# Designing a nanobody against a Perkinsus marinus protein

The surface covered by this nanobody is mostly helical, with a patch of aromatic and aliphatic side chains bordered by loops and charged residues. It belongs to a putative membrane-associated progesterone receptor from Perkinsus marinus. Nothing here is measured: both the structures and the outcomes are computed predictions.

Target sequence: MTIPTKAGWTAAELSAYDGSNDTPILIGVKGKVYNVWTRPDFYGPGGGYHVFAGRDASRLLAKGILDEADDNGEELNKHELEQLDDWAQMFESKYPYVGTLAE

Starting nanobody: EVQLVESGGGLVQAGGSLRLSCAASGSGYEFFYARWYRQAPGKQRELVASITDEGITKYVDSVKGRFTISRDNAENTLYLQMNSLKPEDTAVYYCWDLDMYRKLREYWGQGTQVTVSS

This is the structural model for those sequences.
């Protein structure tokens, strides 16, 4: 599936792309958006990481959590920021880049 | 608890070669997005090489053409083949994996010393 590269993906726009009803699966990581269509087993409906689909997953990835309710909203510490950077590099290495997150 | 264990370090003359290995202590471990790091005395830890589960590799410029990262899925082992070693390659080398197969987390090894004499 092909998604044109776009600057400024909003949360509302991104939420439409969670793999439901055969949509593309887009995930926001560290200000960038990636098409993870090659791993519907991870990110599609029923996948163990579906919580990332169609949204900015940065805080969940930084904290290593799979449930938004587990995010207490605290500022990311140094370790969490480093972990987020490692995840961002993984996503950049594996998945097509399709734009940036809106502020 | 899974532990990554490096081996294959040692003392070698400049121009020589070493092959580092990194194996998981637990059964059934698979590397997902793996790296070798190194830390020279008095310096910050730096990335050396990375490999994805699909085999895509990247290297820091100072080691390109000399080092090769690889993975053996059947042995669940990560490797770093280091050729044409230079004194500036002297460091403790760490393996690292960012796992999505078992848990959403990173794992570190405890390091293996590589010393390159001039």
């Amino acid at each position: 599936m092909t998604i044109p590269t776009k600057a400024g993906w909003t949360a509302a726009e991104l939420s439409a792309y969670d793999g439901s009803n055969d949509t593309p699966i887009l995930i926001g990581v560290k200000g960038k958006v990636y098409n993870v269509w090659t791993r519907p087993d991870f990110y599609g409906p029923g996948g163990g990481y579906h919580v990332f689909a169609g949204r900015d997953a940065s805080r969940l990835l930084a904290k290593g959590i799979l449930d938004e309710a587990d995010d207490n909203g605290e500022e990311l510490n140094k370790h969490e920021l480093e972990q987020l950077d490692d995840w961002a590099q993984m996503f950049e290495s594996k998945y097509p880049y399709v734009g940036t997150l809106a502020e | 608890e899974v532990q990554l264990v490096e081996s294959g370090g040692g003392l070698v003359q400049a121009g020589g070669s070493l092959r580092l290995s990194c194996a998981a202590s637990g059964s059934g471990y698979e590397f997902f997005y793996a790296r070798w790091y190194r830390q020279a005395p008095g310096k910050q830890r730096e990335l050396v090489a990375s490999i994805t589960d699909e085999g895509i590799t990247k290297y820091v410029d100072s080691v390109k053409g000399r080092f090769t990262i690889s993975r053996d899925n059947a042995e669940n082992t990560l490797y770093l083949q280091m050729n044409s070693l230079k004194p500036e390659d002297t460091a403790v080398y760490y393996c690292w994996d960012l796992d999505m197969y078992r848990k959403l987390r990173e794992y570190w090894g405890q390091g293996t010393q590589v010393t390159v004499s001039s």

Numbering runs sequentially along each chain, without an antibody scheme. The target's hydrophobic patch includes Phe42, Tyr43, Tyr49, Phe52, Trp87 and Met90, with acidic Asp86 and basic Arg39 and Lys94 nearby. The binder reaches this surface with all three of its variable loops, CDR1, CDR2 and CDR3. Every mutation is in the binder, and each trial starts from the best design so far.

## 1. Lys103→Phe and Leu104→Met

In CDR3, Lys103 grazes the target's Tyr49, while Leu104 nestles among target residues Tyr49, Phe52, Gly64, Leu66 and Trp87. Applied to the starting design, the pair is predicted to disfavor binding and is dropped. The variant cannot be placed reliably on the target. Flexible methionine may fill the site less well than leucine, but the new phenylalanine could also be responsible.

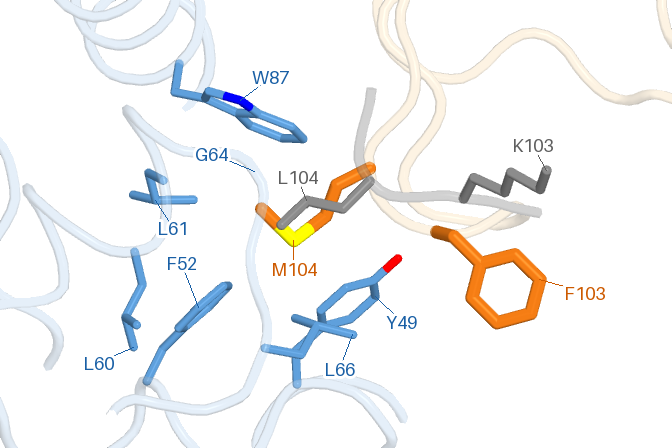
Leu104→Met and Lys103→Phe, with old side chains in gray, new ones in orange, and target residues including Tyr49, Phe52 and Trp87 in blue. Dashes in these pictures mark polar contacts in a single prediction; the text follows the consensus of the predictions, so the two can differ.

## 2. Tyr33→Leu and Leu98→Ile

Tyr33 in CDR1 lies against the target's Gln89 and Met90, and Leu98 in CDR3 against its Asp86 and Trp87. Predicted affinity for this variant goes down, so the starting design stays. No dependable arrangement emerges. Both replacements are hydrophobic, which suggests that shape matters along this helix.

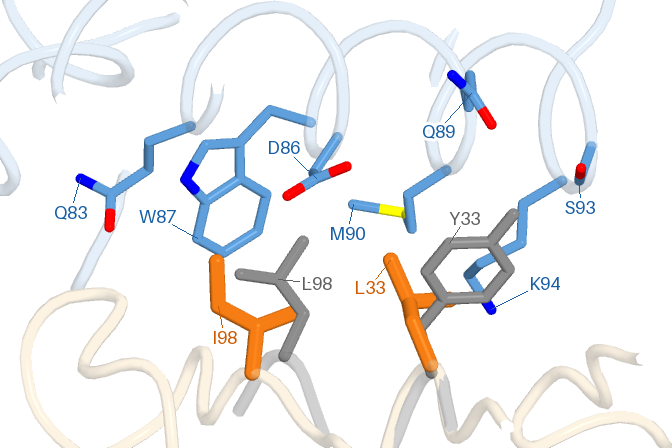
Tyr33→Leu and Leu98→Ile, overlaid on the earlier pose near target Asp86, Trp87, Gln89 and Met90.

## 3. Glu106→Ile

Glu106 in CDR3 holds its negative charge close to that of the target's Asp86. Carrying Glu106→Ile, the binder is predicted to bind better, and it becomes the best design so far.

Ile106 rests against target Gln83 and Asp86. Elsewhere, binder Tyr33 gains a hydrogen bond to target Ser93, and binder Leu98 reaches target Met90. The likely benefit is twofold: repulsion between two carboxylates disappears, and a branched side chain packs against the helix in its place.

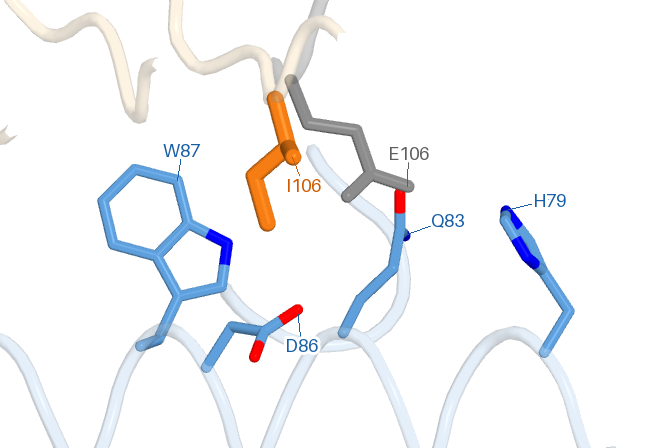
Glu106→Ile beside target His79, Gln83, Asp86 and Trp87.

## 4. Arg35→Tyr and Leu104→Asn

Arg35 in CDR1 forms a salt bridge with target Asp86 and a hydrogen bond with target Gln89, while Leu104 occupies the aromatic pocket beside target Trp87. Applied to the best design so far, these mutations strongly disfavor predicted binding and are discarded. The complex is too uncertain to inspect. Losing a charge pair and placing a polar amide among aromatic rings could both be costly.

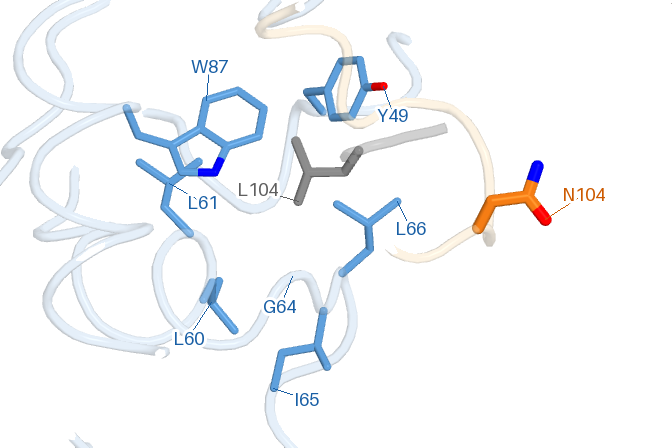
Leu104→Asn, overlaid on the earlier pose near target Tyr49, Gly64, Leu66 and Trp87.

## 5. Asp53→Pro and Ile106→Arg

Asp53 in CDR2 pairs with the target's Arg39 and Lys94, and Ile106 touches its Gln83 and Asp86. Predicted affinity falls sharply, and neither mutation is kept. There is no trustworthy pose. Proline removes the negative charge and restricts the backbone, a plausible cause that this trial cannot separate from the effect of arginine.

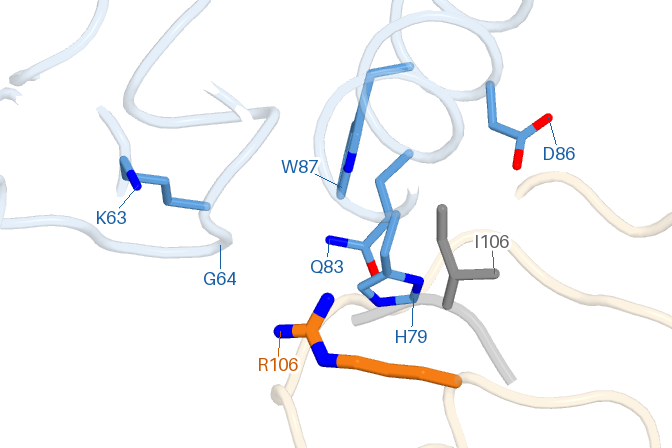
Ile106→Arg, overlaid on the earlier pose near target His79, Gln83 and Asp86.

## 6. Arg35→Tyr

Arg35, the partner of target Asp86 and Gln89, now changes alone. With tyrosine here, the binder is greatly impaired in modelled binding, so arginine stays. Although the new contacts are uncertain, this mutation is enough for a large loss without the Asn104 of trial 4. Tyrosine can donate a hydrogen bond, but its neutral ring probably cannot stand in for the salt bridge.

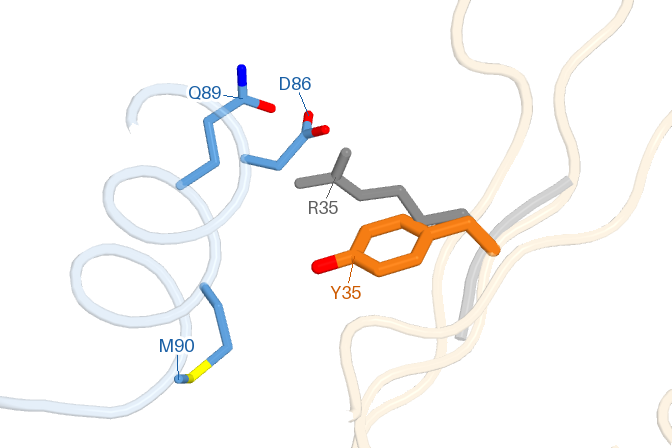
Arg35→Tyr, overlaid on the earlier pose near target Asp86, Gln89 and Met90.

## 7. Thr52→Tyr

The binder's Thr52, in CDR2, leans on the target's Lys94. Introducing tyrosine is predicted to disfavor binding strongly, and threonine is retained. The variant finds no well-defined position on the target. A long, rigid ring may not fit where the small threonine sits.

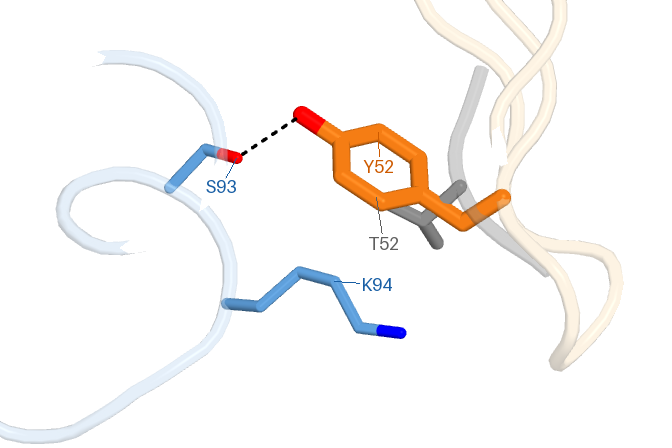
Thr52→Tyr beside target Ser93 and Lys94.

## 8. Arg105→Leu

Arg105 in CDR3 only brushes the target's Trp87. Predicted affinity for the Arg105→Leu variant goes down, and it is set aside. Leucine makes equally little contact, while binder Tyr33 picks up packing against target Gln89. These contacts do not explain the loss.

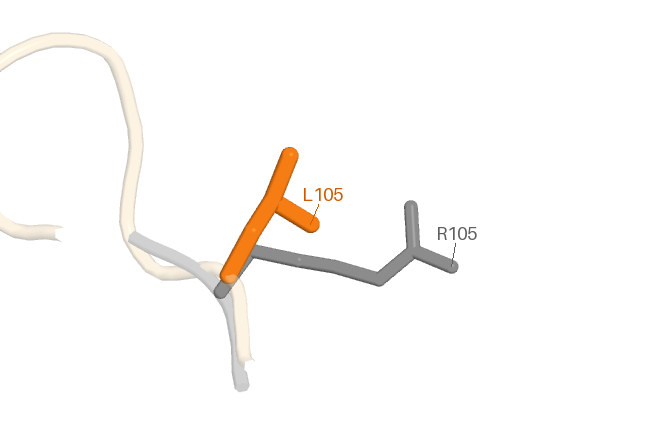
Arg105→Leu, with no target residue near enough to be drawn.

## 9. Leu104→Ile and Ile106→Arg

Leu104 contacts the target's Tyr49, Phe52, Gly64 and Trp87, and Ile106 its Gln83 and Asp86. Carrying both mutations, the binder is expected to bind less well than the best design so far, which stands.

Ile104 keeps those pocket contacts and adds target Leu66. Arg106 keeps the helix packing, hydrogen-bonds to target His79 and Gln83, and forms a salt bridge with target Asp86. The longer contact list does not account for the result. Possible hidden costs include isoleucine's different branching and the penalty for immobilizing and desolvating an arginine.

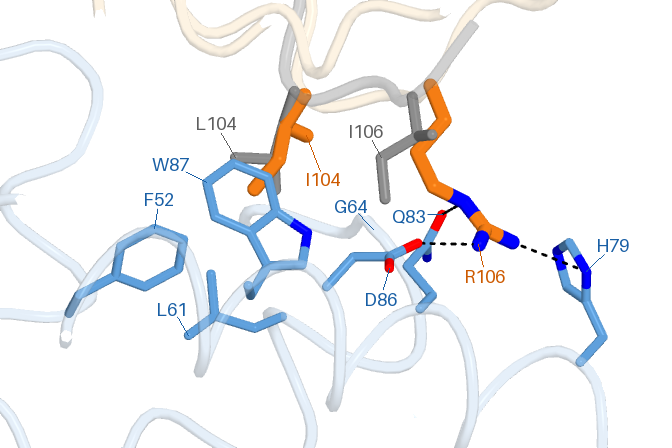
Leu104→Ile and Ile106→Arg near target Phe52, His79, Gln83, Asp86 and Trp87.

## 10. Leu98→Ile

Leu98 sits against the target's Trp87 and Met90. Applied alone, Leu98→Ile strongly disfavors computed binding and is rejected. Isoleucine touches the same residues, so the contacts offer no explanation. Moving the branch next to the backbone may disturb the fit or the shape of CDR3, which could also contribute to the loss in trial 2.

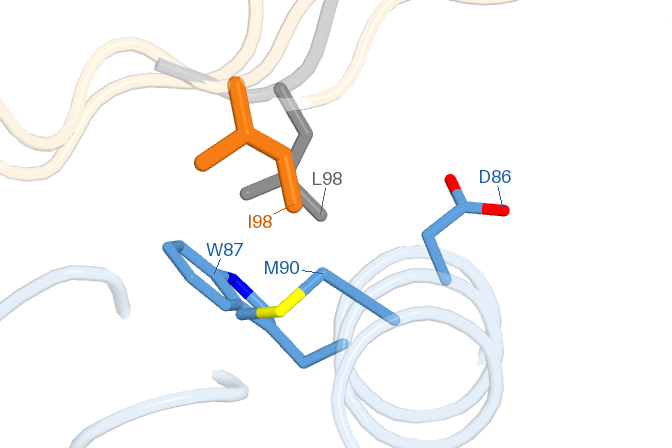
Leu98→Ile beside target Asp86, Trp87 and Met90.

## 11. Tyr33→Leu and Leu104→Ser

Tyr33 contacts target Met90 and hydrogen-bonds to target Ser93, while Leu104 sits in the aromatic pocket. Predicted affinity drops steeply, and the pair is not carried forward. The binding geometry is unresolved. Leucine lacks tyrosine's hydroxyl, and small, polar serine would probably leave the pocket underfilled.

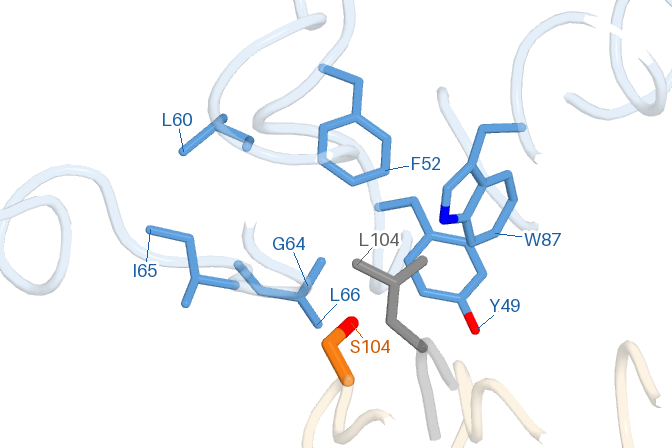
Leu104→Ser near target Tyr49, Phe52, Leu66 and Trp87.

## 12. Glu54→Asp and Leu98→Phe

Glu54 in CDR2 now makes only glancing contact with target Lys94, whereas Leu98 packs against target Trp87 and Met90. With these mutations, the binder is much weaker in predicted binding, and both are dropped. No reliable complex is obtained. Crowding by phenylalanine would fit the sensitivity of position 98, although the shorter acid may contribute.

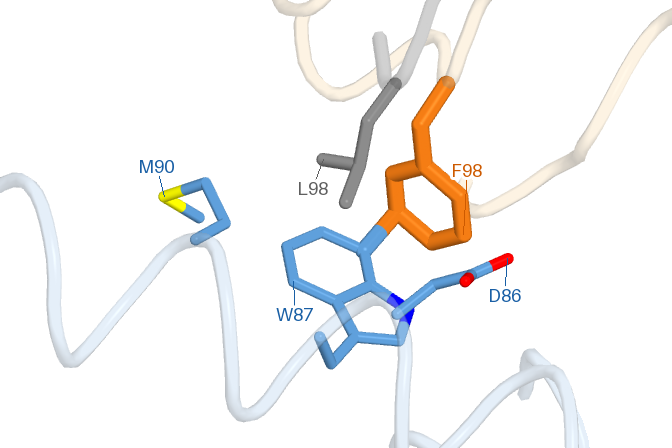
Leu98→Phe beside target Asp86, Trp87 and Met90.

## 13. Trp96→Phe and Ile106→Ser

Both CDR3 residues lie against the target's Asp86, and Ile106 also meets its Gln83. Together, the mutations are predicted to disfavor binding and are not kept. Phe96 still touches Asp86 and binder Tyr33 gains contact with target Gln89, but Ser106 has no lasting partner. This hints that packing at position 106 matters beyond removal of the acid, though the smaller ring at 96 may share the blame.

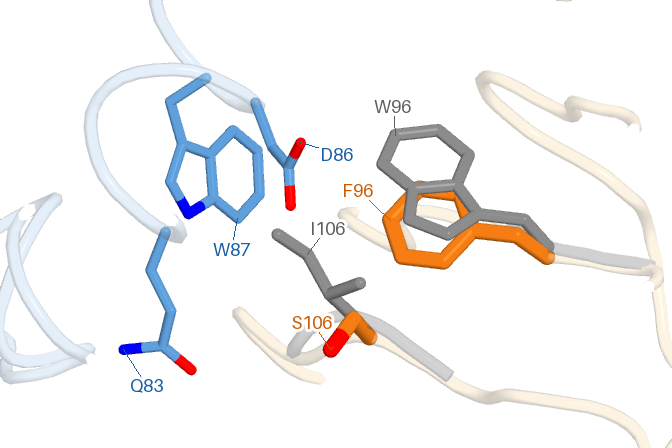
Ile106→Ser and Trp96→Phe near target Gln83, Asp86 and Trp87.

## 14. Tyr33→Gly and Leu98→Asp

Tyr33 covers the target's Met90 and Ser93, and Leu98 its Trp87 and Met90. Predicted affinity goes far down, leaving the best design so far unchanged. The variant's placement is uncertain. Glycine removes a whole side chain, while aspartate would bring a charge onto hydrophobic surface near the target's acidic Asp86. Either could be damaging.

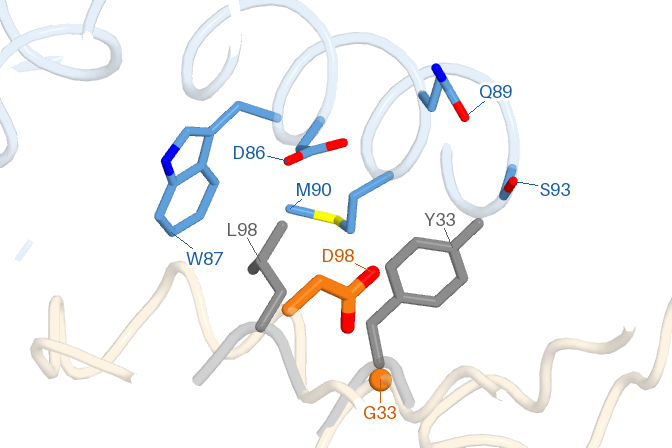
Leu98→Asp and Tyr33→Gly, overlaid on the earlier pose near target Asp86, Trp87, Met90 and Ser93.

## 15. Thr52→Leu and Leu104→Phe

Binder Thr52 touches target Lys94, and binder Leu104 touches target Tyr49, Phe52, Gly64 and Trp87. Carrying both mutations, the binder improves in predicted binding. They join Ile106 in the best design so far.

Phe104 keeps leucine's partners and extends to the target's Leu61, Ile65 and Leu66, suggesting that its ring fills the pocket more completely. Leu52 spans target Ser93 and Lys94, perhaps fitting where the bulkier tyrosine does not, while binder Tyr33 loses its hydrogen bond to Ser93. Either mutation, or both, may supply the gain.

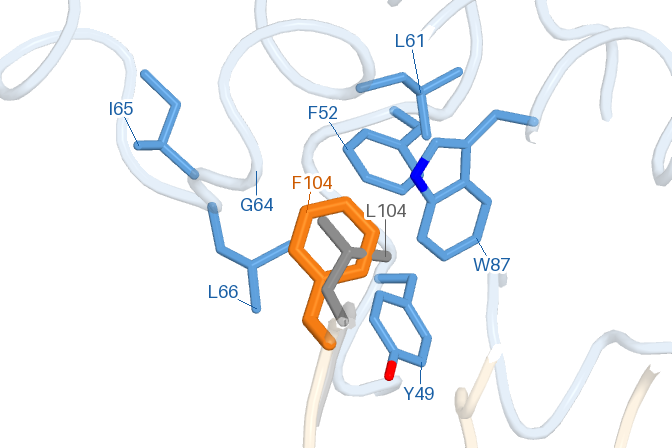
Leu104→Phe among target Tyr49, Phe52, Leu61, Gly64, Ile65, Leu66 and Trp87.

## 16. Asp53→Gln and Tyr101→Trp

Asp53 forms salt bridges with the target's Arg39 and Lys94, and Tyr101 in CDR3 rests on its Phe42. Applied to the best design so far, the pair strongly disfavors modelled binding and is discarded. No contacts can be assigned with confidence. As in trial 5, a large loss accompanies removal of this acid, but a second mutation again clouds the interpretation.

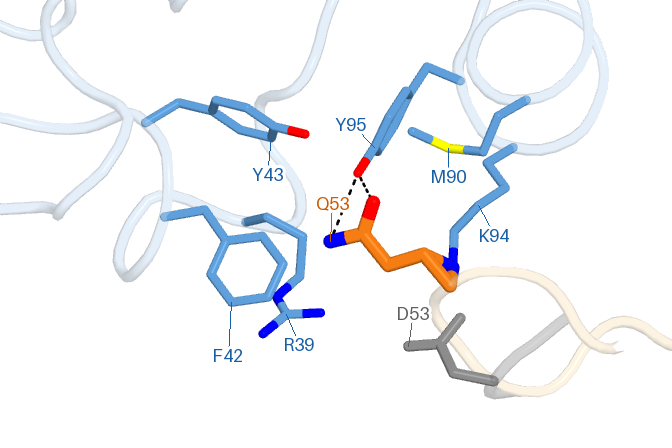
Asp53→Gln near target Arg39, Phe42 and Lys94.

## 17. Lys103→Gly and Ile106→Thr

Lys103 skims target Tyr49, and Ile106 packs against target Asp86. Predicted affinity decreases, so neither mutation is adopted. Gly103 makes a backbone hydrogen bond to Tyr49 and binder Leu98 gains contact with Asp86, but Thr106 only just reaches target Gln83. Reduced packing at 106, or a looser loop, may outweigh the additions.

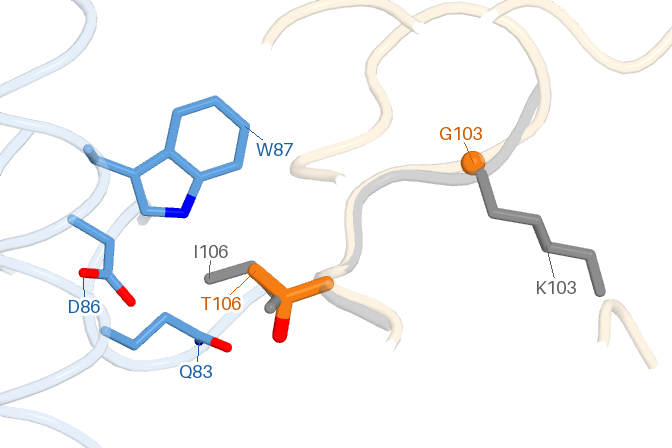
Ile106→Thr and Lys103→Gly with target Gln83, Asp86 and Trp87.

## 18. Glu30→Arg and Arg105→Gly

Neither Glu30 in CDR1 nor Arg105 in CDR3 has a consistent target contact at this stage. With both replaced, the binder is predicted to bind better and becomes the best design so far.

Arg30 still has no steady partner, Gly105 lightly touches target Trp87, and binder Ile106 regains contact with target Gln83. Direct contacts explain little. Glycine may let CDR3 settle differently, or the charge reversal may act at a distance.

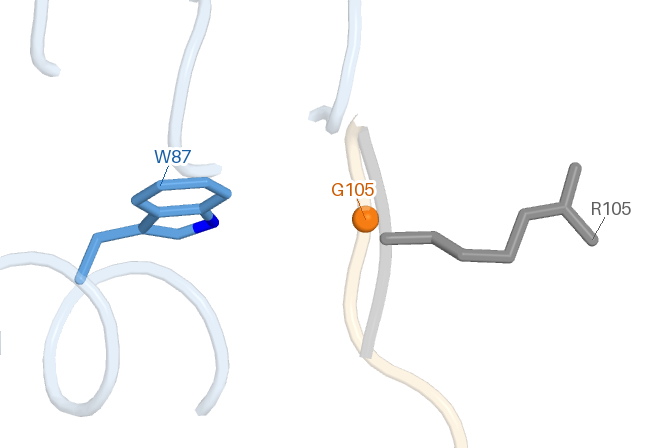
Arg105→Gly beside target Trp87.

## 19. Tyr33→Trp and Arg35→Ser

Tyr33 lies on the target's Met90, while Arg35 engages its Asp86 and Gln89. These mutations are predicted to disfavor binding strongly and are rejected. The variant has no convincing docked position. Short, neutral serine cannot replace the salt bridge, consistent with trial 6, and tryptophan may add crowding.

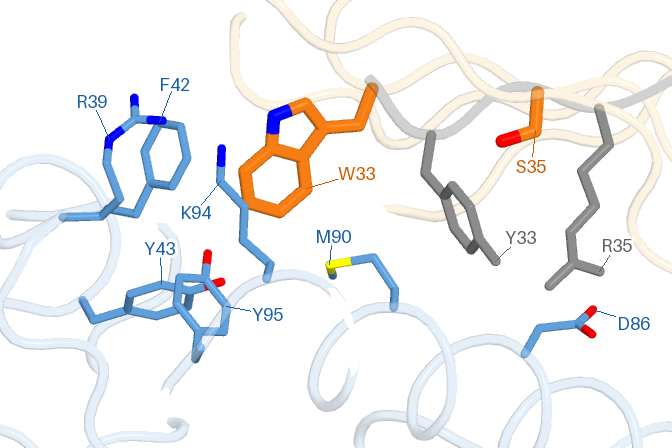
Tyr33→Trp and Arg35→Ser near target Phe42, Asp86, Met90 and Lys94.

## The final design and what this target wants

The best design overall comes from trial 18 and carries Glu30→Arg, Thr52→Leu, Leu104→Phe, Arg105→Gly and Glu106→Ile. It is predicted to bind far better than the start, with a confidently modelled interface.

Final sequence: EVQLVESGGGLVQAGGSLRLSCAASGSGYRFFYARWYRQAPGKQRELVASILDEGITKYVDSVKGRFTISRDNAENTLYLQMNSLKPEDTAVYYCWDLDMYRKFGIYWGQGTQVTVSS

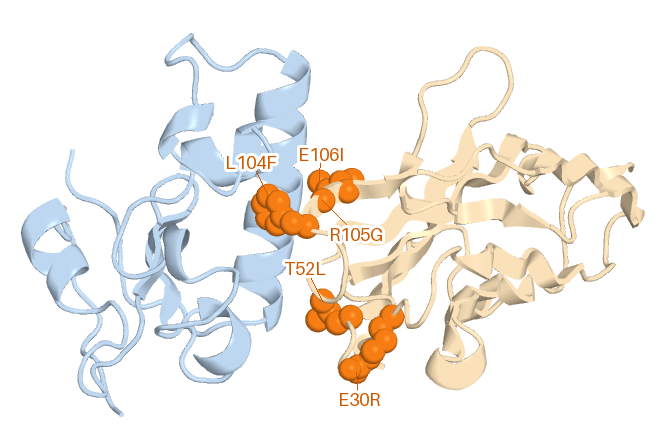
The final complex, with the target in pale blue, the binder in pale orange, and side chains that differ from the start as orange spheres.

The predictions favor a closely fitted hydrophobic center. Binder Phe104 fills the pocket lined by target Tyr49, Phe52 and Trp87, and binder Leu98 covers target Trp87 and Met90. Binder Met100 contacts target Phe42, Tyr43, Tyr49 and Trp87, with a backbone hydrogen bond to Tyr49. The binder's aromatic Phe32, Tyr33, Trp96 and Tyr101 complete the packing. Phe32 and Met100 are never mutated, so their importance is inferred from contacts alone.

Around this center, the predictions favor complementary charges: binder Arg35 opposite target Asp86, and binder Asp53 and Glu54 opposite target Lys94. They also favor aliphatic isoleucine at binder position 106. Leu52 with Phe104, and Arg30 with Gly105, are supported only as pairs.

In the binder, the predictions argue against an acid at 106, losing Arg35, tyrosine at 52, leucine at 105 and even the conservative isoleucine at 98. Paired mutations suggest, less firmly, avoiding small polar residues at 104 and 106 and leaving Tyr33 and Asp53 in place.